An isoleucine in a short stretch of hydrophobic residues marked the middle of the site on the target, a capsule biosynthesis phosphatase from Planctomycetota. The starting design, a 91-residue minibinder, met it with two helices.

Target sequence: MGKRPSLIVDFDGVICEHRFPDVGEPTEGVQKALDTLRKAGYRIVIHSCRTSFKFKNVLIGDQFDRIRDYMKYYKLPFDDVWVPDKPIGVAYIDDKAMNFKNNWGEITDKLLSRTKKK

Starting binder sequence: SRRRRLRRLLRRVRRLRRRFLRFVDEIDFEFTAENFEPNSTGILIWRIYYIIRYLIAAARYYLANGATEEDVDWLEENFRAAEAYFRELVQ

That isoleucine was target Ile60. Binder helix 2 ran across it and target Phe53, Phe64 and Val83, while helix 3 followed the target loop from Lys56 to Leu59. The binder loop before helix 2 reached a charged patch around target Arg68 and Lys72. Nothing was measured experimentally: the structures were predicted, and each effect was judged from the computed interface.

Y50F was a much poorer predicted binder than the starting design. Binder Tyr50, on helix 2, had nestled among target Ile60, Phe64, Val81 and Val83, and the mutant could not be placed reliably on the target. Only a hydroxyl had been removed, which suggested that a polar group mattered even in these hydrophobic surroundings.

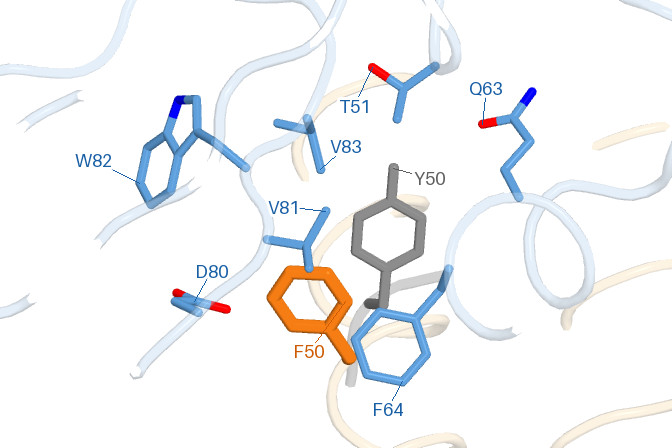
Y50F laid onto the earlier design's pose near target Phe64, Val81 and Val83, with the old side chain gray, the new one orange and target residues blue. Each close-up shows one of several predicted models, with close polar atoms joined by dashes; the text goes by what most predictions agree on, which may be fewer bonds.

With Y50I, predicted affinity fell sharply. Isoleucine offered the same hydrophobic patch a branched aliphatic group with neither ring nor hydroxyl, and no trustworthy complex emerged. Hydrophobicity alone seemed insufficient at this position, and the starting sequence remained the working design.

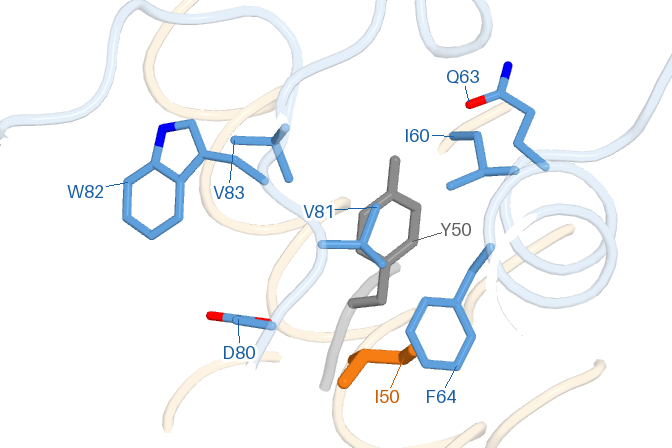
Y50I laid onto the earlier design's pose, with target Ile60, Phe64, Val81 and Val83.

P38Q+R53L+D71Y was predicted to be highly damaging. Binder Pro38 in the loop had rested against target Lys72, Arg53 on helix 2 had paired with target Asp80, and Asp71 on helix 3 with target Lys56. The mutant had no dependable placement. Lost charge pairing or a loop loosened without its proline could have been responsible, but the mutations could not be separated.

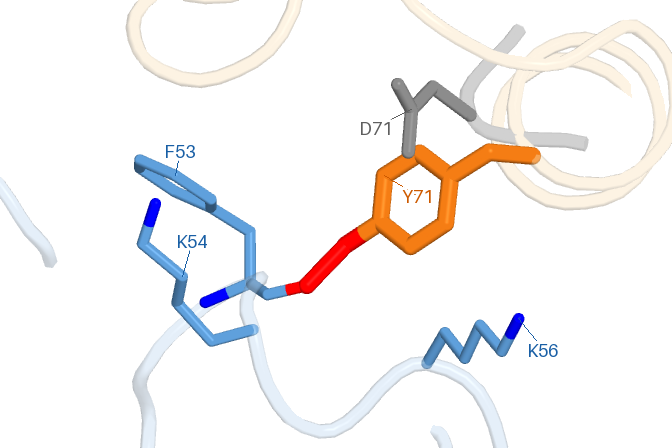
D71Y with target Phe53, Lys54 and Lys56.

Y50N+I51V+Y54W outperformed the working design in silico. On helix 2, the smaller Asn50 kept only target Phe64 from the tyrosine's partners, and Val51 held target Ile60 but let go of Gly61. Binder Trp54 preserved the hydrogen bond to the target Thr51 backbone and the packing against Phe53, Ile60 and Pro84, while trading packing against Thr51 and Val83 for Phe64.

Elsewhere, binder Trp46 reached target Arg68, binder Arg53 bonded to the target Val81 backbone, and binder Ala57 met target Val83, although helix 3 gave up some contact with target Lys56 and Ile60. The larger indole may have used room freed by its smaller neighbours, but no mutation could be credited alone. All three were carried into the new working design.

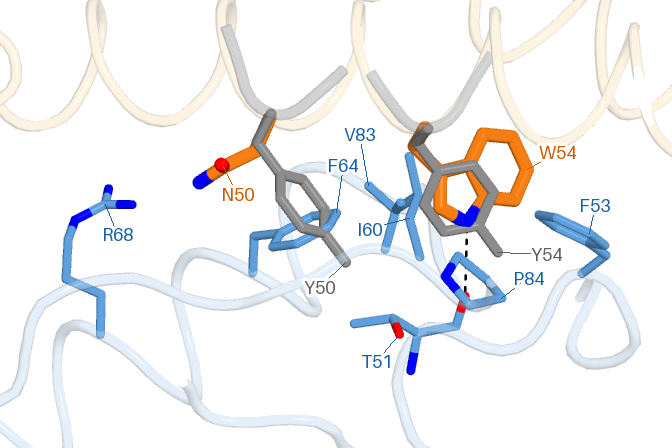
Y54W and Y50N among target Thr51, Phe53, Ile60, Phe64 and Pro84.

A33Y+A57D+N78I underperformed badly in silico. Binder Ala33 in the loop had only grazed target Asp79, Ala57 had sat against target Val83, and Asn78 on helix 3 had touched target Ile60 and bonded to its backbone. With no credible complex to inspect, the possible causes included crowding by the tyrosine, a carboxylate pressed against valine, and isoleucine's inability to make a side-chain hydrogen bond.

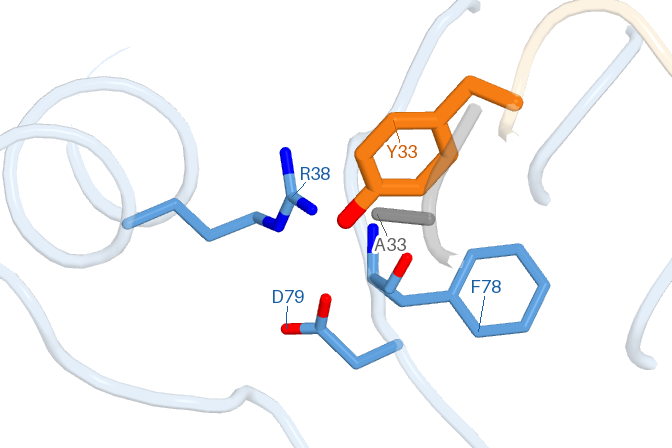
A33Y laid onto the earlier design's pose, beside target Arg38, Phe78 and Asp79.

I43K raised predicted affinity by a wide margin. Binder Ile43, early in helix 2, had leaned on target Arg68, whereas lysine lay along target Asp65 and formed a salt bridge with Asp69. In the binder loop, Ala33 gained a backbone hydrogen bond to target Lys72, and Phe36 gained contact with target Asp65 and Asp69. A flexible, positive side chain probably suited this acidic stretch better than a hydrophobic one. Lys43 joined the working design.

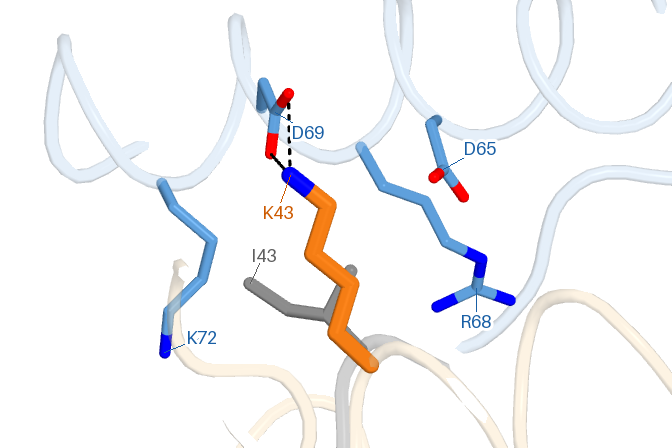
I43K facing target Asp65, Arg68, Asp69 and Lys72.

W46D was predicted to be deleterious. Binder Trp46 on helix 2 had lain against target Arg68, and aspartate kept that contact while adding a salt bridge. However, binder Ala33 lost target Lys72 and Phe78, and binder Phe36 lost target Asp65. The new charge pair apparently did not repay the loss of the broad indole and these loop contacts.

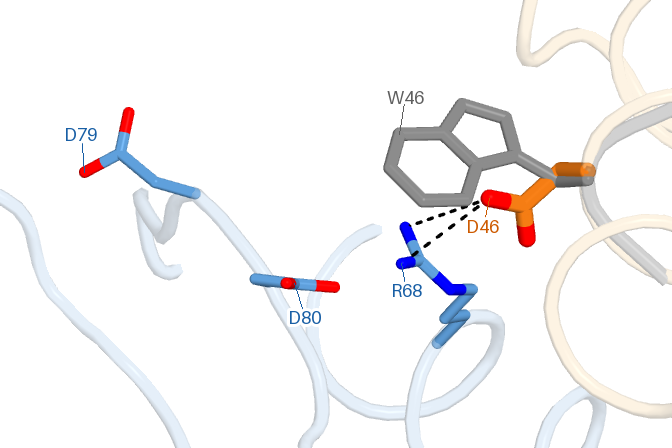
W46D with target Arg68, Asp79 and Asp80.

For F36D+W74H+E77L, predicted affinity dropped steeply. Binder Phe36 had covered target Asp65, Arg68, Asp69 and Lys72; aspartate paired with target Arg38 instead. The binder loop seemed to shift, as Glu34 gained contacts while Ala33 and Glu37 lost theirs. On helix 3, His74 kept tryptophan's hydrogen bond to the target Phe55 backbone but no longer reached Leu59, which binder Leu77 touched just as glutamate had. Either region could have caused the drop.

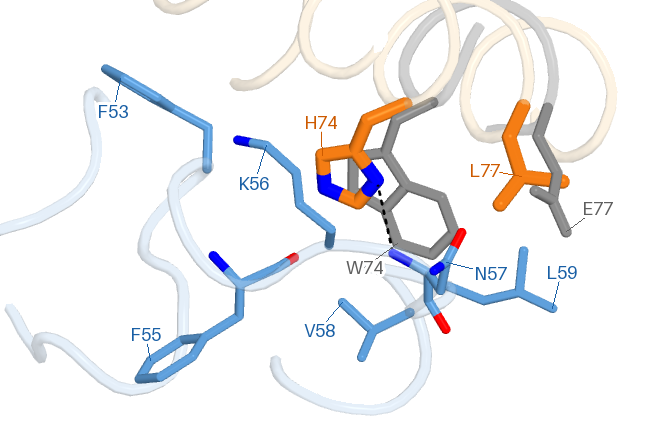
W74H and E77L along target Phe55, Lys56, Val58 and Leu59.

R53I made a far poorer predicted binder. Despite lying near the like charge of target Arg68, binder Arg53 had formed a salt bridge with target Asp80 and a hydrogen bond to the Val81 backbone. An isoleucine side chain could supply neither, a likely reason why the mutant found no convincing position on the target.

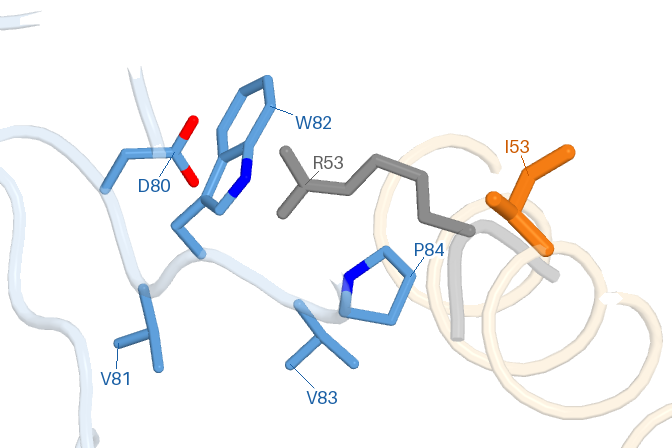
R53I beside target Asp80, Val81, Trp82 and Val83.

R53S+Y61N+E77G was predicted to be strongly deleterious. Binder Ser53 lost the arginine's polar links and merely brushed target Val83. Binder Asn61, on helix 2, still met target Phe53 but without an aromatic ring, and binder Gly77 lost target Leu59. Binder Trp74 also rearranged its contacts along the target loop. Losing the arginine was a plausible cause, though glycine could also have weakened helix 3.

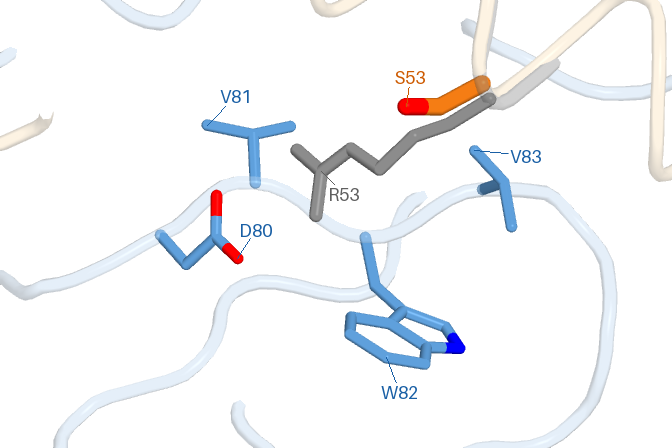
R53S near target Asp80, Val81, Trp82 and Val83.

A58L+Y61L+Y62I greatly underperformed the working design in silico. Late in helix 2, binder Ala58 and Tyr61 had cradled target Phe53, while Tyr62 only skimmed that ring and target Lys56. The mutant's placement was too uncertain to read contacts from. Leucine in place of the small alanine may have crowded the target ring, or the binder's lost aromatic surfaces may have mattered.

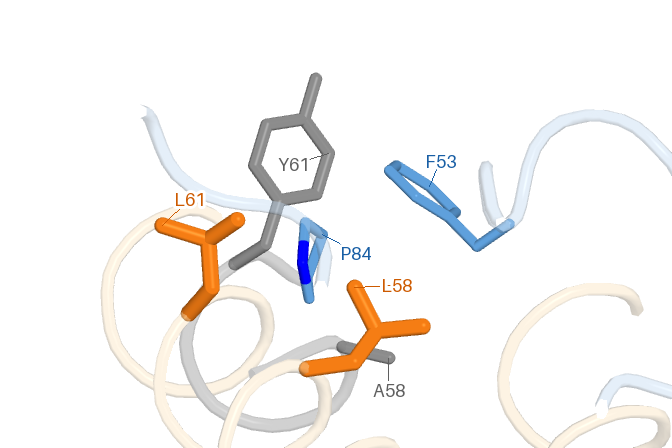
A58L and Y61L with target Phe53 and Pro84.

W74I caused a large fall in predicted affinity. Binder Trp74 had spread across target Lys56, Val58 and Leu59 and bonded to the Phe55 backbone, whereas isoleucine scarcely reached Lys56. A new salt bridge from binder Glu70 to that lysine did not compensate. The short, branched side chain appeared unable to span the target loop.

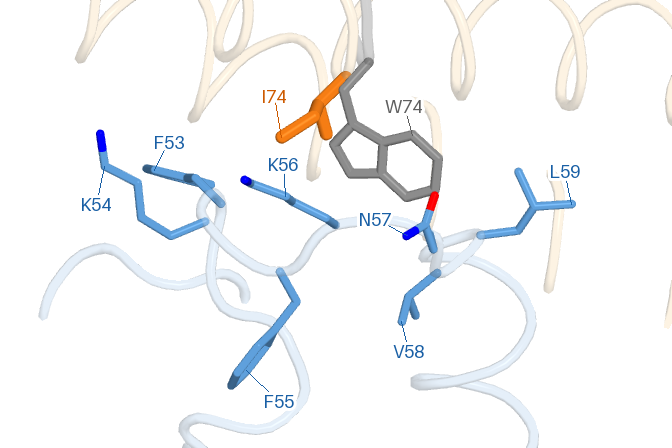
W74I against target Phe55, Lys56, Val58 and Leu59.

E77A was predicted to be neutral. Binder Glu77 had rested on target Leu59, and alanine made only glancing contact with it. That packing seemed to contribute little, in keeping with a charged side chain being an indifferent partner for leucine. The working design kept its glutamate.

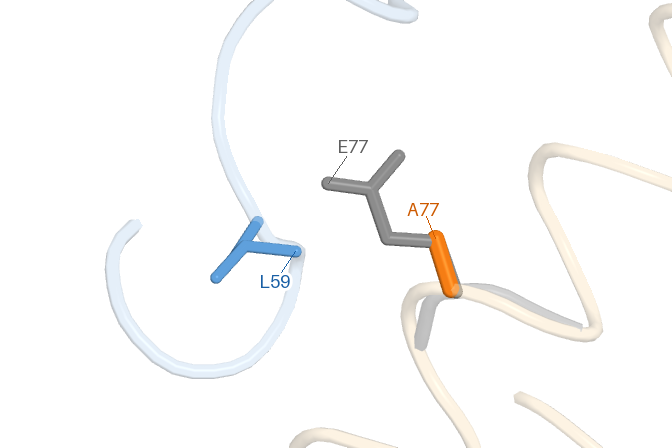
E77A next to target Leu59.

W74N was predicted to be severely damaging. Asparagine retained the hydrogen bond to the target Phe55 backbone and the contact with Lys56, but left Val58 and Leu59. Farther off, binder Trp46 gained target Phe64 and Val81, while binder Phe36 lost target Asp65 and Asp69. Reproducing the indole's hydrogen bond without its hydrophobic surface was apparently not enough.

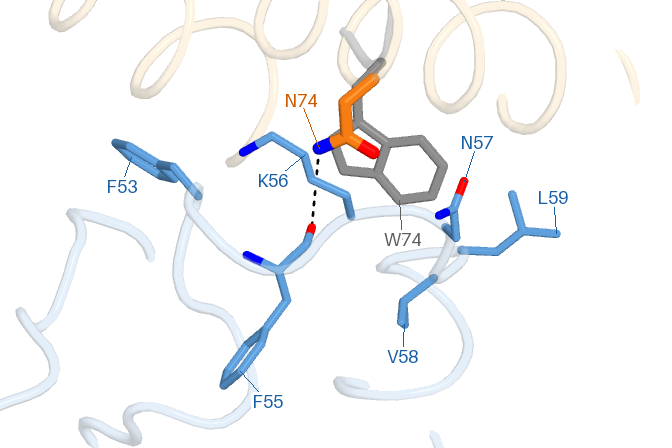
W74N with target Phe55, Lys56, Val58 and Leu59.

E70D was predicted to be tolerated, with no appreciable change. Shortening this helix 3 side chain left it almost out of reach of target Lys56. The hydrogen bonds from binder Ala33 to target Lys72 and from binder Trp74 to target Phe55 also disappeared, suggesting that neither was essential. The mutation was not carried forward.

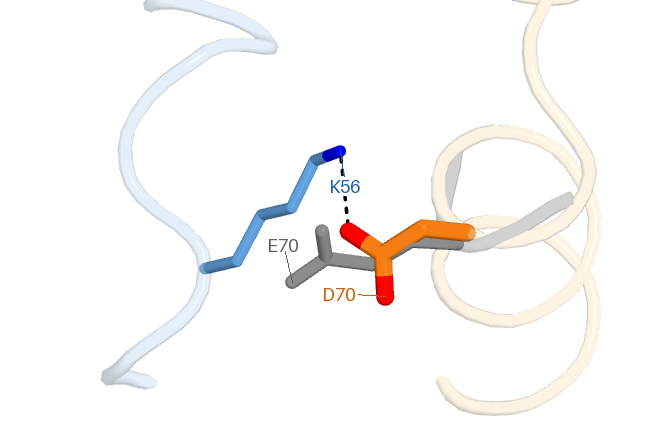
E70D beside target Lys56.

W74D gave a much poorer predicted binder. Aspartate stayed against target Lys56 and bonded to the backbone of Asn57 instead of Phe55, but lost the packing against Val58 and Leu59. Binder Tyr62 and Asn78 added hydrogen bonds to the target loop, while binder Phe36 and Arg47 lost packing at target Asp65. Polar contacts again seemed a poor exchange for the large ring.

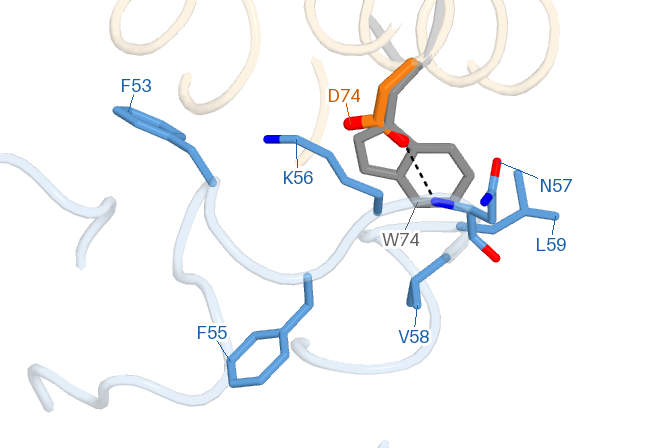
W74D with target Lys56, Asn57, Val58 and Leu59.

F36E+R60Q+W74Y underperformed in silico. Binder Glu36 kept only a faint touch on target Lys72, and binder Ala33 and Glu37 lost their bonds to that lysine. Binder position 60 had no lasting target contact before or after. Binder Tyr74 bonded to the target Phe55 and Val58 backbones but lay against Lys56 alone. The decline was milder than with the other Trp74 replacements, hinting that tyrosine was a partial substitute, although its effect was not isolated.

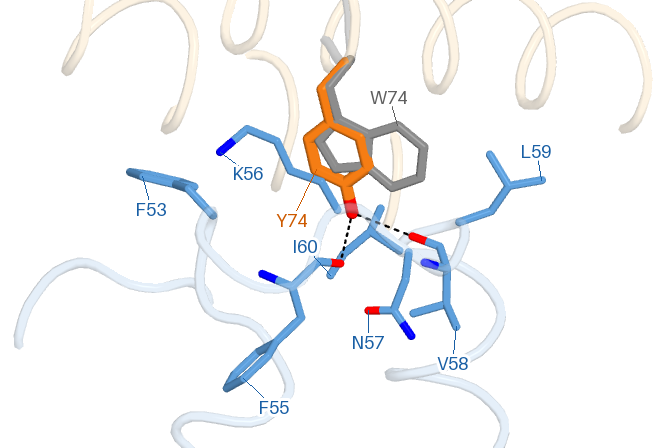
W74Y alongside target Phe55, Lys56, Val58 and Leu59.

With R53V, predicted affinity fell a long way. Valine settled against target Val83, as did binder Trp54, but the arginine's links to target Asp80 and Val81 were gone. Together with R53I, this implied that the position called for reach and polar bonding, which nearby hydrophobic packing could not replace.

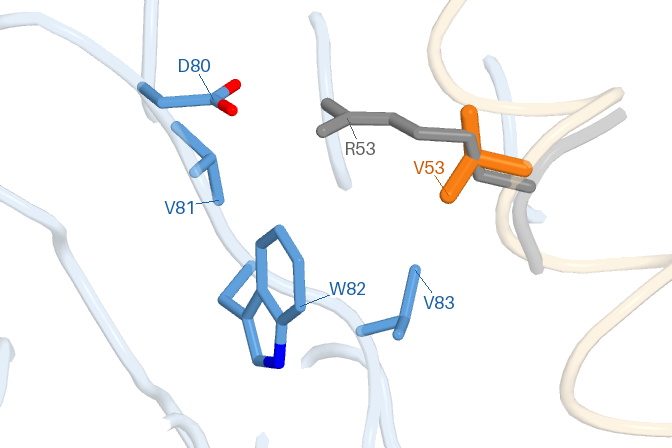
R53V with target Asp80, Val81, Trp82 and Val83.

V51W was predicted to be highly deleterious. Binder Val51 had fitted against target Ile60 in the middle of the interface, and the tryptophan mutant yielded no reliable bound structure. Since both isoleucine and valine had been accommodated here, the indole was probably too bulky.

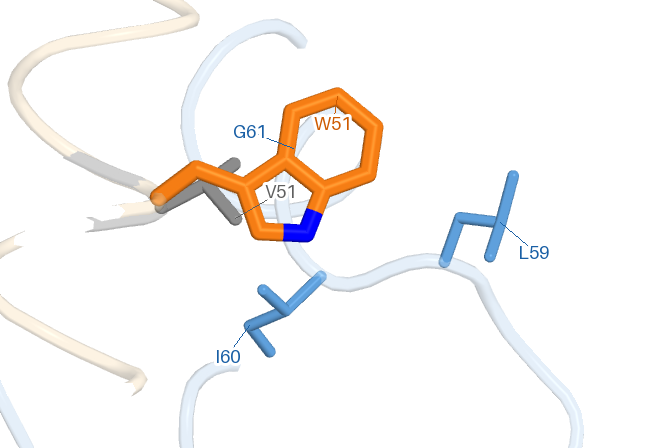
V51W near target Leu59, Ile60 and Gly61.

The best design overall carried Y50N+I51V+Y54W and I43K. It was a far better predicted binder than the starting design, and its interface was modelled with confidence.

Final binder sequence: SRRRRLRRLLRRVRRLRRRFLRFVDEIDFEFTAENFEPNSTGKLIWRIYNVIRWLIAAARYYLANGATEEDVDWLEENFRAAEAYFRELVQ

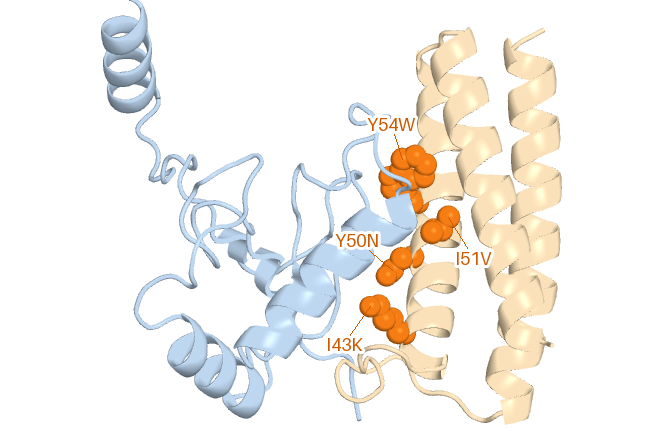
The whole final complex, with the target pale blue, the binder pale orange and the side chains that differ from the start as orange spheres.

At the centre of the site, the predictions favored a large aromatic residue with compact neighbours. Binder Trp54 covered target Phe53, Ile60, Phe64 and Pro84, alongside binder Asn50 and Val51, though these three were supported only as a set. Around them, the favored side chains were long and positive where the target was acidic: binder Lys43 for target Asp69, and binder Arg53 for target Asp80 and the Val81 backbone. Binder Arg47 similarly paired with target Asp65 but was never varied. Tryptophan was preferred at binder position 74, spanning target Lys56, Val58 and Leu59, and over aspartate at position 46, against target Arg68. Binder Phe36, Ala57, Ala58, Tyr61 and Asn78 also looked worth keeping, on the weaker evidence of combined mutants, whereas Glu70 and Glu77 each tolerated a smaller replacement.

The predictions disfavored a bulky ring at binder position 51, short hydrophobic residues at 53, smaller side chains at 74, and phenylalanine or isoleucine in place of the original Tyr50. They also weighed against giving up a broad aromatic surface merely to keep a hydrogen bond or gain a salt bridge.